Side-chain swaps in a minibinder against glutathione peroxidase

An arginine in a loop of the target, glutathione peroxidase, stands out at this site: in the starting design it has an acid, an aromatic ring and another arginine from the binder around it. The binder is a helical miniprotein of 78 residues. Every structure here is a model, and every verdict on binding comes from prediction rather than measurement.

Target sequence: MNMSDTNEKPTLPDHLSGNPRSPHFVEECFNHRIGIRLNGKERTDVEEYCISEGWVKIPSPKALDRRGQPILITLKGTVEAFYI

Starting design: NFLSKKLVRIFFRELPKYLQAFVEMSDEEAEKAINEMINRILADETDPKKRSRMKAWFKFKTYNAIRKIRKAKAAAAQ

Backbone model:
């Protein structure tokens, strides 16, 4: 039992979303700074990742939905996630 | 519908006012200042689950914005 006595950062999941409506949003992870590398290079624009499936989602700078908000695009590659 | 549209609009109005200062602070100073800003924005949100999830989302957006600016400033200094 380790409910209340752990002050460690939670283990970063295989699939994490920065969208609070997603079932993959784990708010405890976002109490800490999270770094993401795609193909060995750090990205600062990752909204969602999945390590086992090998992708990240980033906001498109050009493609907008009908309300003017950036559409997410998927980039494939080797994903690493870590706490900073 | 977890996100209050009003509070999200306020957050994106407020963040740019402080973002340059956050970029220049130490990590410890920035953490305190970011939490203070977010707690002010959420001052009237009394639902602890909604408040906690909104705070996590605002921190996520804030730190991504800080890293983006620091990366751009490092590149410009080359």
């Amino acid at each position: 039992m380790n409910m209340s006595d752990t002050n460690e950062k939670p283990t970063l999941p295989d699939h994490l979303s920065g969208n609070p409506r997603s079932p993959h949003f784990v708010e405890e992870c976002f109490n800490h700074r999270i770094g993401i590398r795609l193909n060995g290079k750090e990205r600062t624009d990752v909204e969602e990742y999945c390590i086992s499936e090998g992708w990240v989602k980033i906001p498109s700078p050009k493609a907008l939905d009908r309300r003017g908000q950036p559409i997410l695009i998927t980039l494939k590659g080797t994903v690493e996630a870590f706490y900073i | 519908n977890f996100l209050s549209k009003k509070l999200v609009r306020i957050f994106f109005r407020e963040l740019p006012k402080y973002l340059q200062a956050f970029v220049e602070m130490s990590d410890e100073e920035a953490e305190k200042a970011i939490n203070e800003m977010i707690n002010r924005i959420l001052a009237d949100e009394t639902d602890p689950k909604k408040r906690s999830r909104m705070k996590a989302w605002f921190k996520f957006k804030t730190y991504n914005a800080i890293r983006k600016i620091r990366k751009a400033k490092a590149a410009a200094a080359q």

The binder residues around that arginine, target R33, are D27 on helix 2 and Y63 and R70 on helix 3. Helix 3 supplies most of the interface, running from target P20, F25 and E27, past F30 and E47, to E42 and T44. The binder's N-terminal loop also rests on target P20. Each variant makes one swap in the running best and is compared with it.

With Y63D, on helix 3, computed binding goes down, and the starting design stays the running best. The tyrosine lies against target R33, whereas the aspartate variant cannot be placed reliably on the target. An acid might seem a natural partner for arginine, but a short carboxylate probably cannot replace the broad packing surface of a ring.

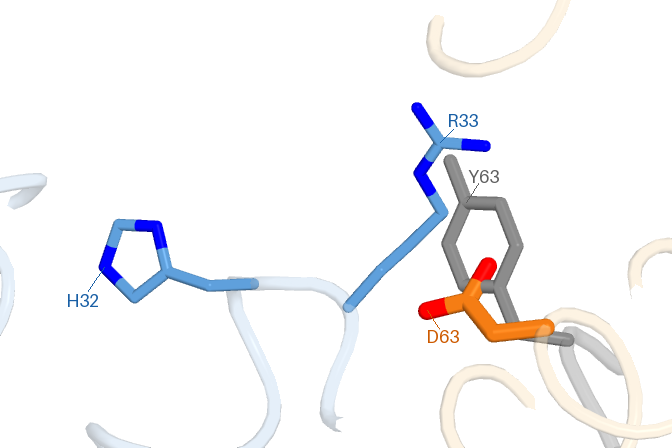
Binder swap Y63D beside target H32 and R33, with the old side chain in gray, the new one in orange and target residues in blue. Throughout, dashed lines are the polar contacts of just the one model drawn; the text follows the consensus of the predictions, so the two can differ.

D27N, on helix 2, sends computed binding up sharply and becomes the running best. The aspartate forms a salt bridge with target R33; the neutral asparagine still packs there and makes a hydrogen bond through its backbone. Elsewhere, binder Y63 gains contact with target H32, and binder K59 loses its hydrogen bond to the backbone of target N31. A better fit around the arginine may outweigh the lost charge pair.

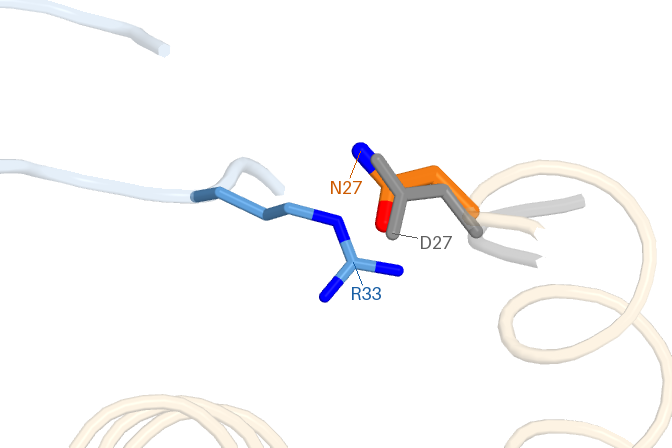
Binder swap D27N next to target R33.

E31D, also on helix 2, takes computed binding up by a large margin and is carried forward with N27. Both the old glutamate and the new aspartate form a salt bridge with target R33, and binder R53 now leans on target P20. The shorter acid may hold the same pairing with less flexibility, though the contacts do not fully explain so large a gain.

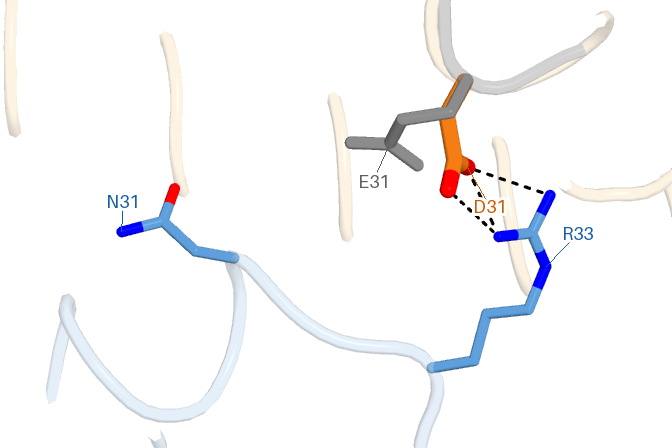
Binder swap E31D with target N31 and R33.

F2E, in the N-terminal loop, leaves computed binding about level and is not kept. The phenylalanine rests against target R21, and the glutamate preserves that contact while adding a salt bridge. Binder R67 also picks up a hydrogen bond to the backbone of target R43. These polar gains may only just repay the loss of the ring and the cost of drawing a charge out of water.

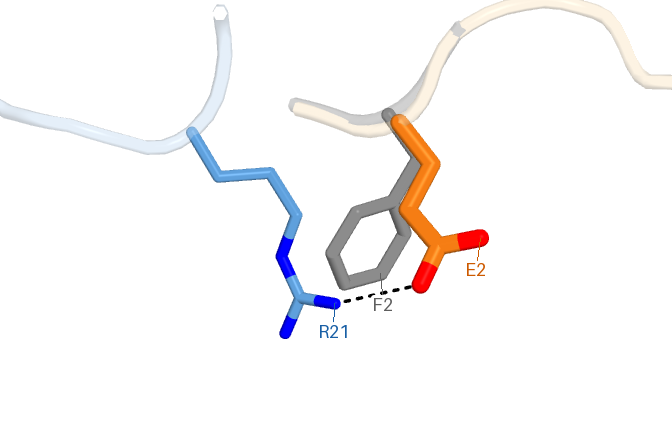
Binder swap F2E beside target R21.

Computed binding goes far down with Y63Q. In the running best, this helix 3 tyrosine spans target H32 and R33, but glutamine reaches only R33, and binder R53 comes away from target P20. Since glutamine is neutral, the trouble at this position seems to go beyond charge and points to the missing aromatic ring.

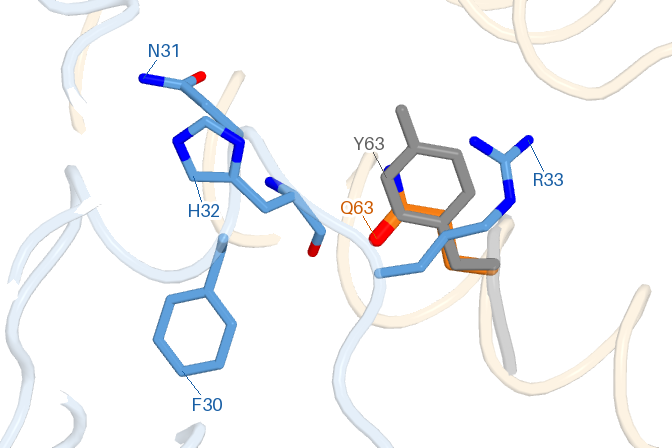
Binder swap Y63Q with target F30, N31, H32 and R33.

K61H, in the middle of helix 3, brings computed binding down steeply. The lysine makes a salt bridge with target E47, which the histidine only grazes. Histidine is shorter and mostly uncharged at neutral pH, so it likely lacks both the reach and the charge to pair with this glutamate.

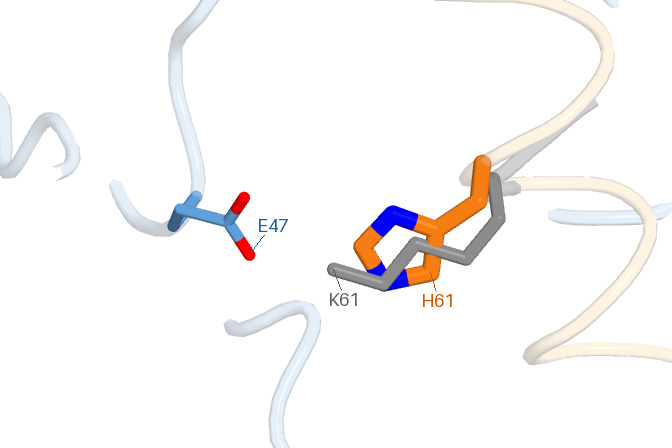
Binder swap K61H near target E47.

For K59E, on the same helix, computed binding goes down a long way. The lysine makes only glancing contact with target F30 and N31, and the glutamate variant has no dependable bound arrangement, so the contacts say little about the cause. One possibility is that a negative charge is unwelcome on a helix facing target E27 and E47. A lightly engaged residue is not necessarily free to change.

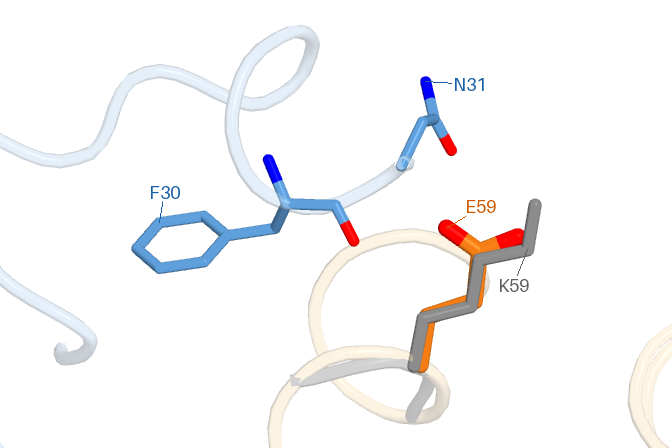
Binder swap K59E near target F30 and N31, with the variant laid onto the earlier design's pose.

F60W moves computed binding down. The phenylalanine sits at the center of the binding face of helix 3, against target G18, F30 and E47. Tryptophan keeps the contacts with G18 and F30 but loses E47. The larger ring system apparently supplies useful aromatic surface while matching the shape of this spot less well.

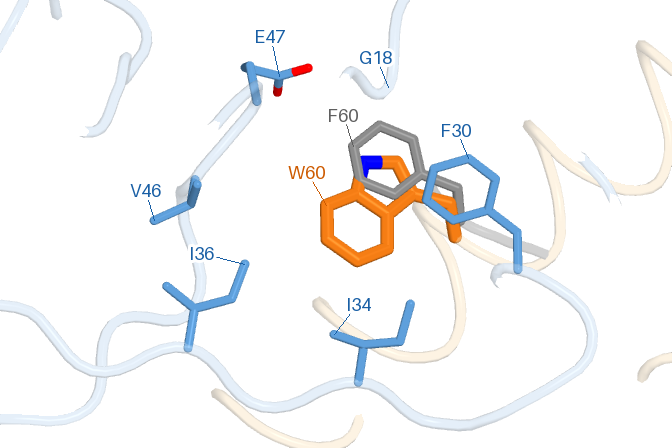
Binder swap F60W among target G18, F30, I34, I36, V46 and E47.

At the same position, F60D drives computed binding far down. The phenylalanine's packing against target G18, F30 and E47 gives way to a model too uncertain to read for contacts. Aspartate removes the hydrophobic ring and would put a negative charge near target E47, and either change could plausibly account for the loss.

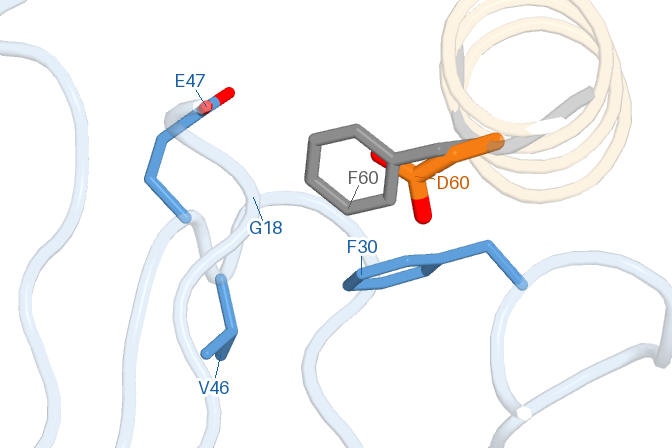
Binder swap F60D with target G18, F30, V46 and E47, the variant superimposed on the earlier design's pose.

Computed binding drops heavily with K61N. The lysine pairs with target E47, while the asparagine variant finds no convincing placement on the target. Like histidine, asparagine offers a shorter polar group in place of a long cation, which strengthens the inference that this salt bridge is important to the modelled complex.

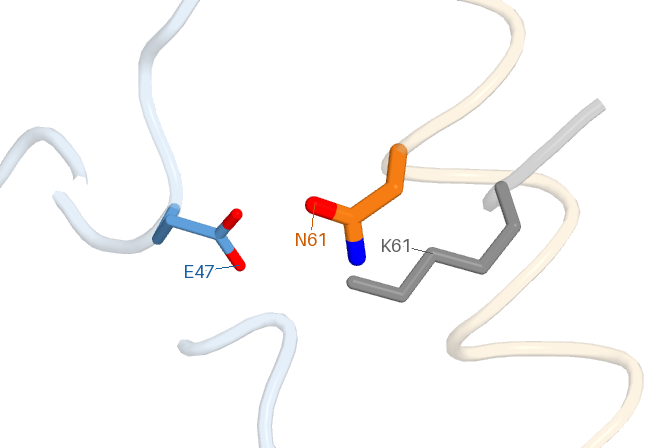
Binder swap K61N beside target E47.

R53F, early in helix 3, pushes computed binding down sharply. The arginine lies against target P20. Phenylalanine does too, and it adds contact with target F25 and a hydrogen bond from its backbone to target E27, although binder F2 loses its hold on target R21. The richer local contacts do not explain the result. Losing a positive charge near target E27, or disturbing the N-terminal loop, may cost more than the ring provides.

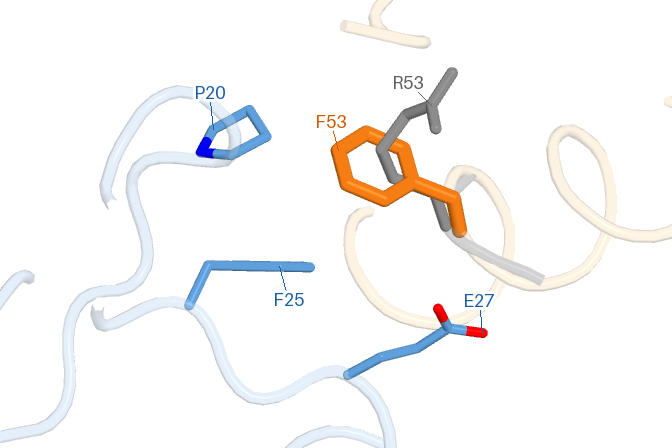
Binder swap R53F with target P20, F25 and E27.

With Y63E, computed binding goes down by a wide margin. The glutamate packs against target R33 and forms a salt bridge with it, but the tyrosine's contact with target H32 disappears, as does that of binder R53 with target P20. Aspartate, glutamine and glutamate all fall short here, suggesting that a ring covering this target loop is worth more than a charge partner for the arginine.

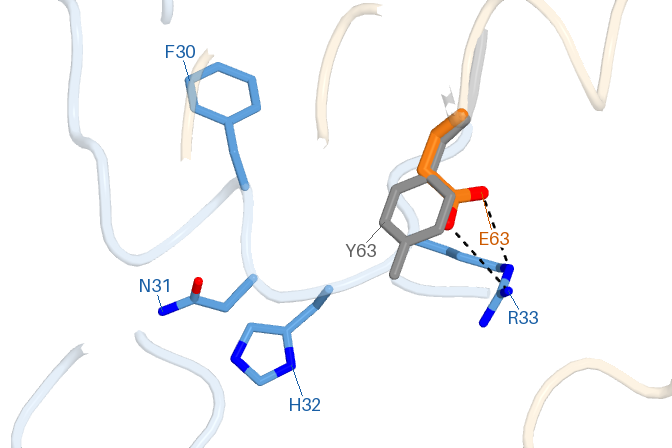
Binder swap Y63E alongside target F30, N31, H32 and R33.

W57S, on helix 3, takes computed binding far down. The tryptophan hydrogen bonds to the backbone of target G18 and lies against target P20 and F25. Serine retains the hydrogen bond and the P20 contact but no longer reaches F25. Binder F2 and L3 also lose their contacts with target R21 and P20, respectively. The bulk of the indole probably helps organize this whole end of the interface, which the hydrogen bond alone cannot do.

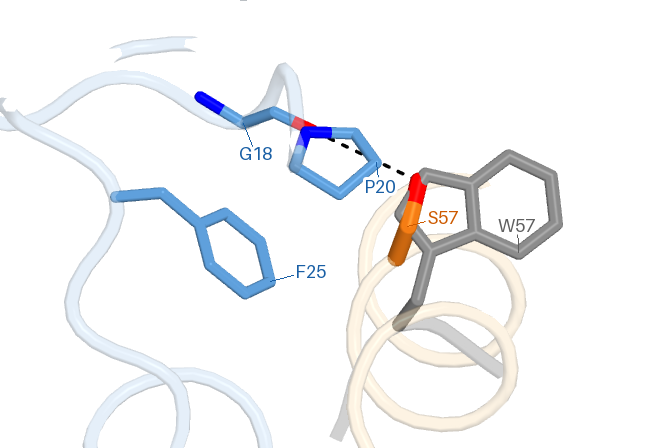
Binder swap W57S with target G18, P20 and F25.

Computed binding goes up with K71L, late in helix 3, and the leucine joins N27 and D31 in the running best. The lysine donates a hydrogen bond to the backbone of target E42. Leucine instead packs against that residue, and binder K68 comes into contact with target T44. Even a glutamate has nonpolar carbons to lean on, and a compact hydrophobic contact may serve better here than a hydrogen bond from a long, flexible chain.

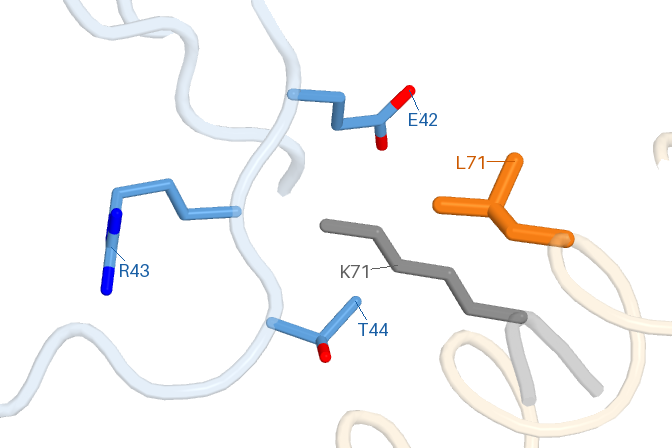
Binder swap K71L beside target E42, R43 and T44.

A56E sends computed binding steeply down. This helix 3 alanine nestles against target F25 and E27, and with glutamate in its place the binder cannot be positioned with confidence. The likely problems are crowding where a methyl group fits and repulsion from target E27, but this variant cannot separate size from charge.

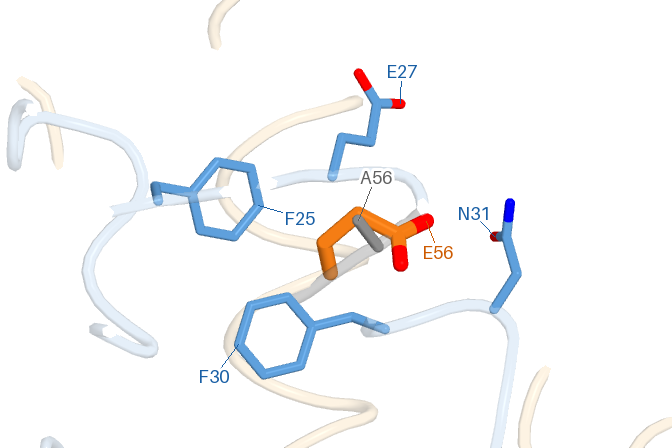
Binder swap A56E among target F25, E27, F30 and N31.

L71H brings computed binding down, so the leucine stays. Histidine rests on target T44 rather than E42, and binder K68 loses its own contact with T44, while binder R67 gains a hydrogen bond to the backbone of target I34. Leucine outranks both lysine and histidine here, consistent with a preference for nonpolar packing against target E42.

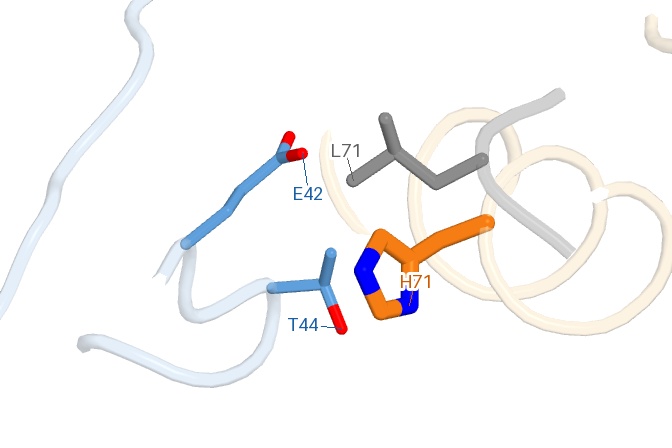
Binder swap L71H with target E42 and T44.

Computed binding is essentially unchanged by L3F, in the N-terminal loop, and the running best keeps its leucine. Either side chain lies against target P20, with no contacts gained or lost elsewhere. The proline seems to accept an aliphatic or an aromatic partner at this position, and the added bulk brings no evident benefit.

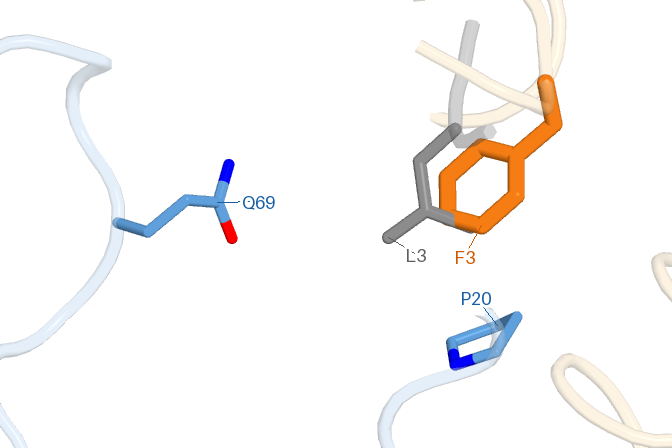
Binder swap L3F near target P20 and Q69.

F60V pulls computed binding far down. Where phenylalanine touches target G18, F30 and E47, valine reaches only F30. Binder L3 also parts from target P20, and binder A56 from target E27. Taken with the tryptophan and aspartate variants, this suggests that hydrophobicity is not enough, and that the size and flat shape of phenylalanine help seat the helix.

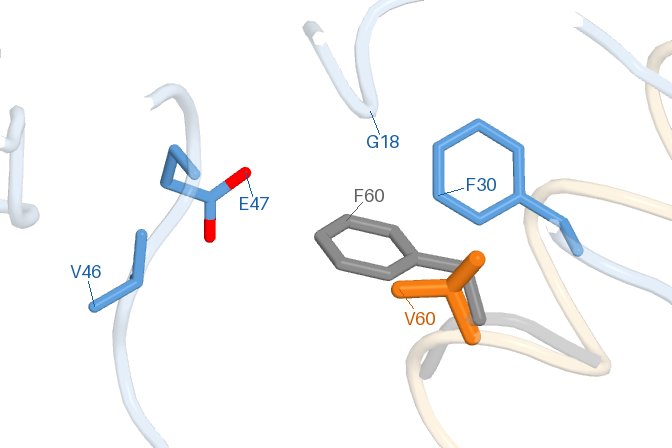
Binder swap F60V with target G18, F30, V46 and E47.

The best design overall carries D27N, E31D and K71L. Its computed binding is far above that of the starting design, and its interface is predicted with confidence.

Final design: NFLSKKLVRIFFRELPKYLQAFVEMSNEEADKAINEMINRILADETDPKKRSRMKAWFKFKTYNAIRKIRLAKAAAAQ

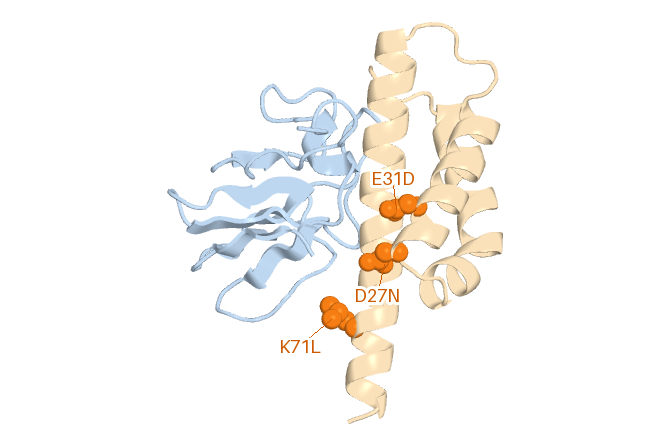
The whole final complex, with the target in pale blue, the binder in pale orange and the side chains that differ from the start as orange spheres.

For this target, the predictions favor a binder whose helix 3 presents a row of aromatic side chains: W57 at target P20, F60 against target G18, F30 and E47, and Y63 across target H32 and R33. Around them, they favor a small residue at binder position 56, a lysine at 61 that reaches target E47, and retention of the positive side chains at 53 and 59. Near the end of the helix, leucine at 71 is preferred against target E42. Binder S52 hydrogen bonds to target E27, binder R67 pairs with target E42, and binder N64 and K68 touch target T44, but no swap tests these positions.

On helix 2, the predictions favor meeting target R33 with a neutral asparagine at binder position 27 and a short acid at 31. The N-terminal loop looks more tolerant, accepting glutamate at 2 or phenylalanine at 3 with little change in computed binding. The choices they disfavor in the binder are acids at 56, 59, 60 and 63, smaller side chains in place of the helix 3 aromatics, a larger ring at 60, phenylalanine at 53, histidine at 71 and shorter neutral residues at 61. In these models, an added salt bridge does not make up for losing a well-placed ring on helix 3.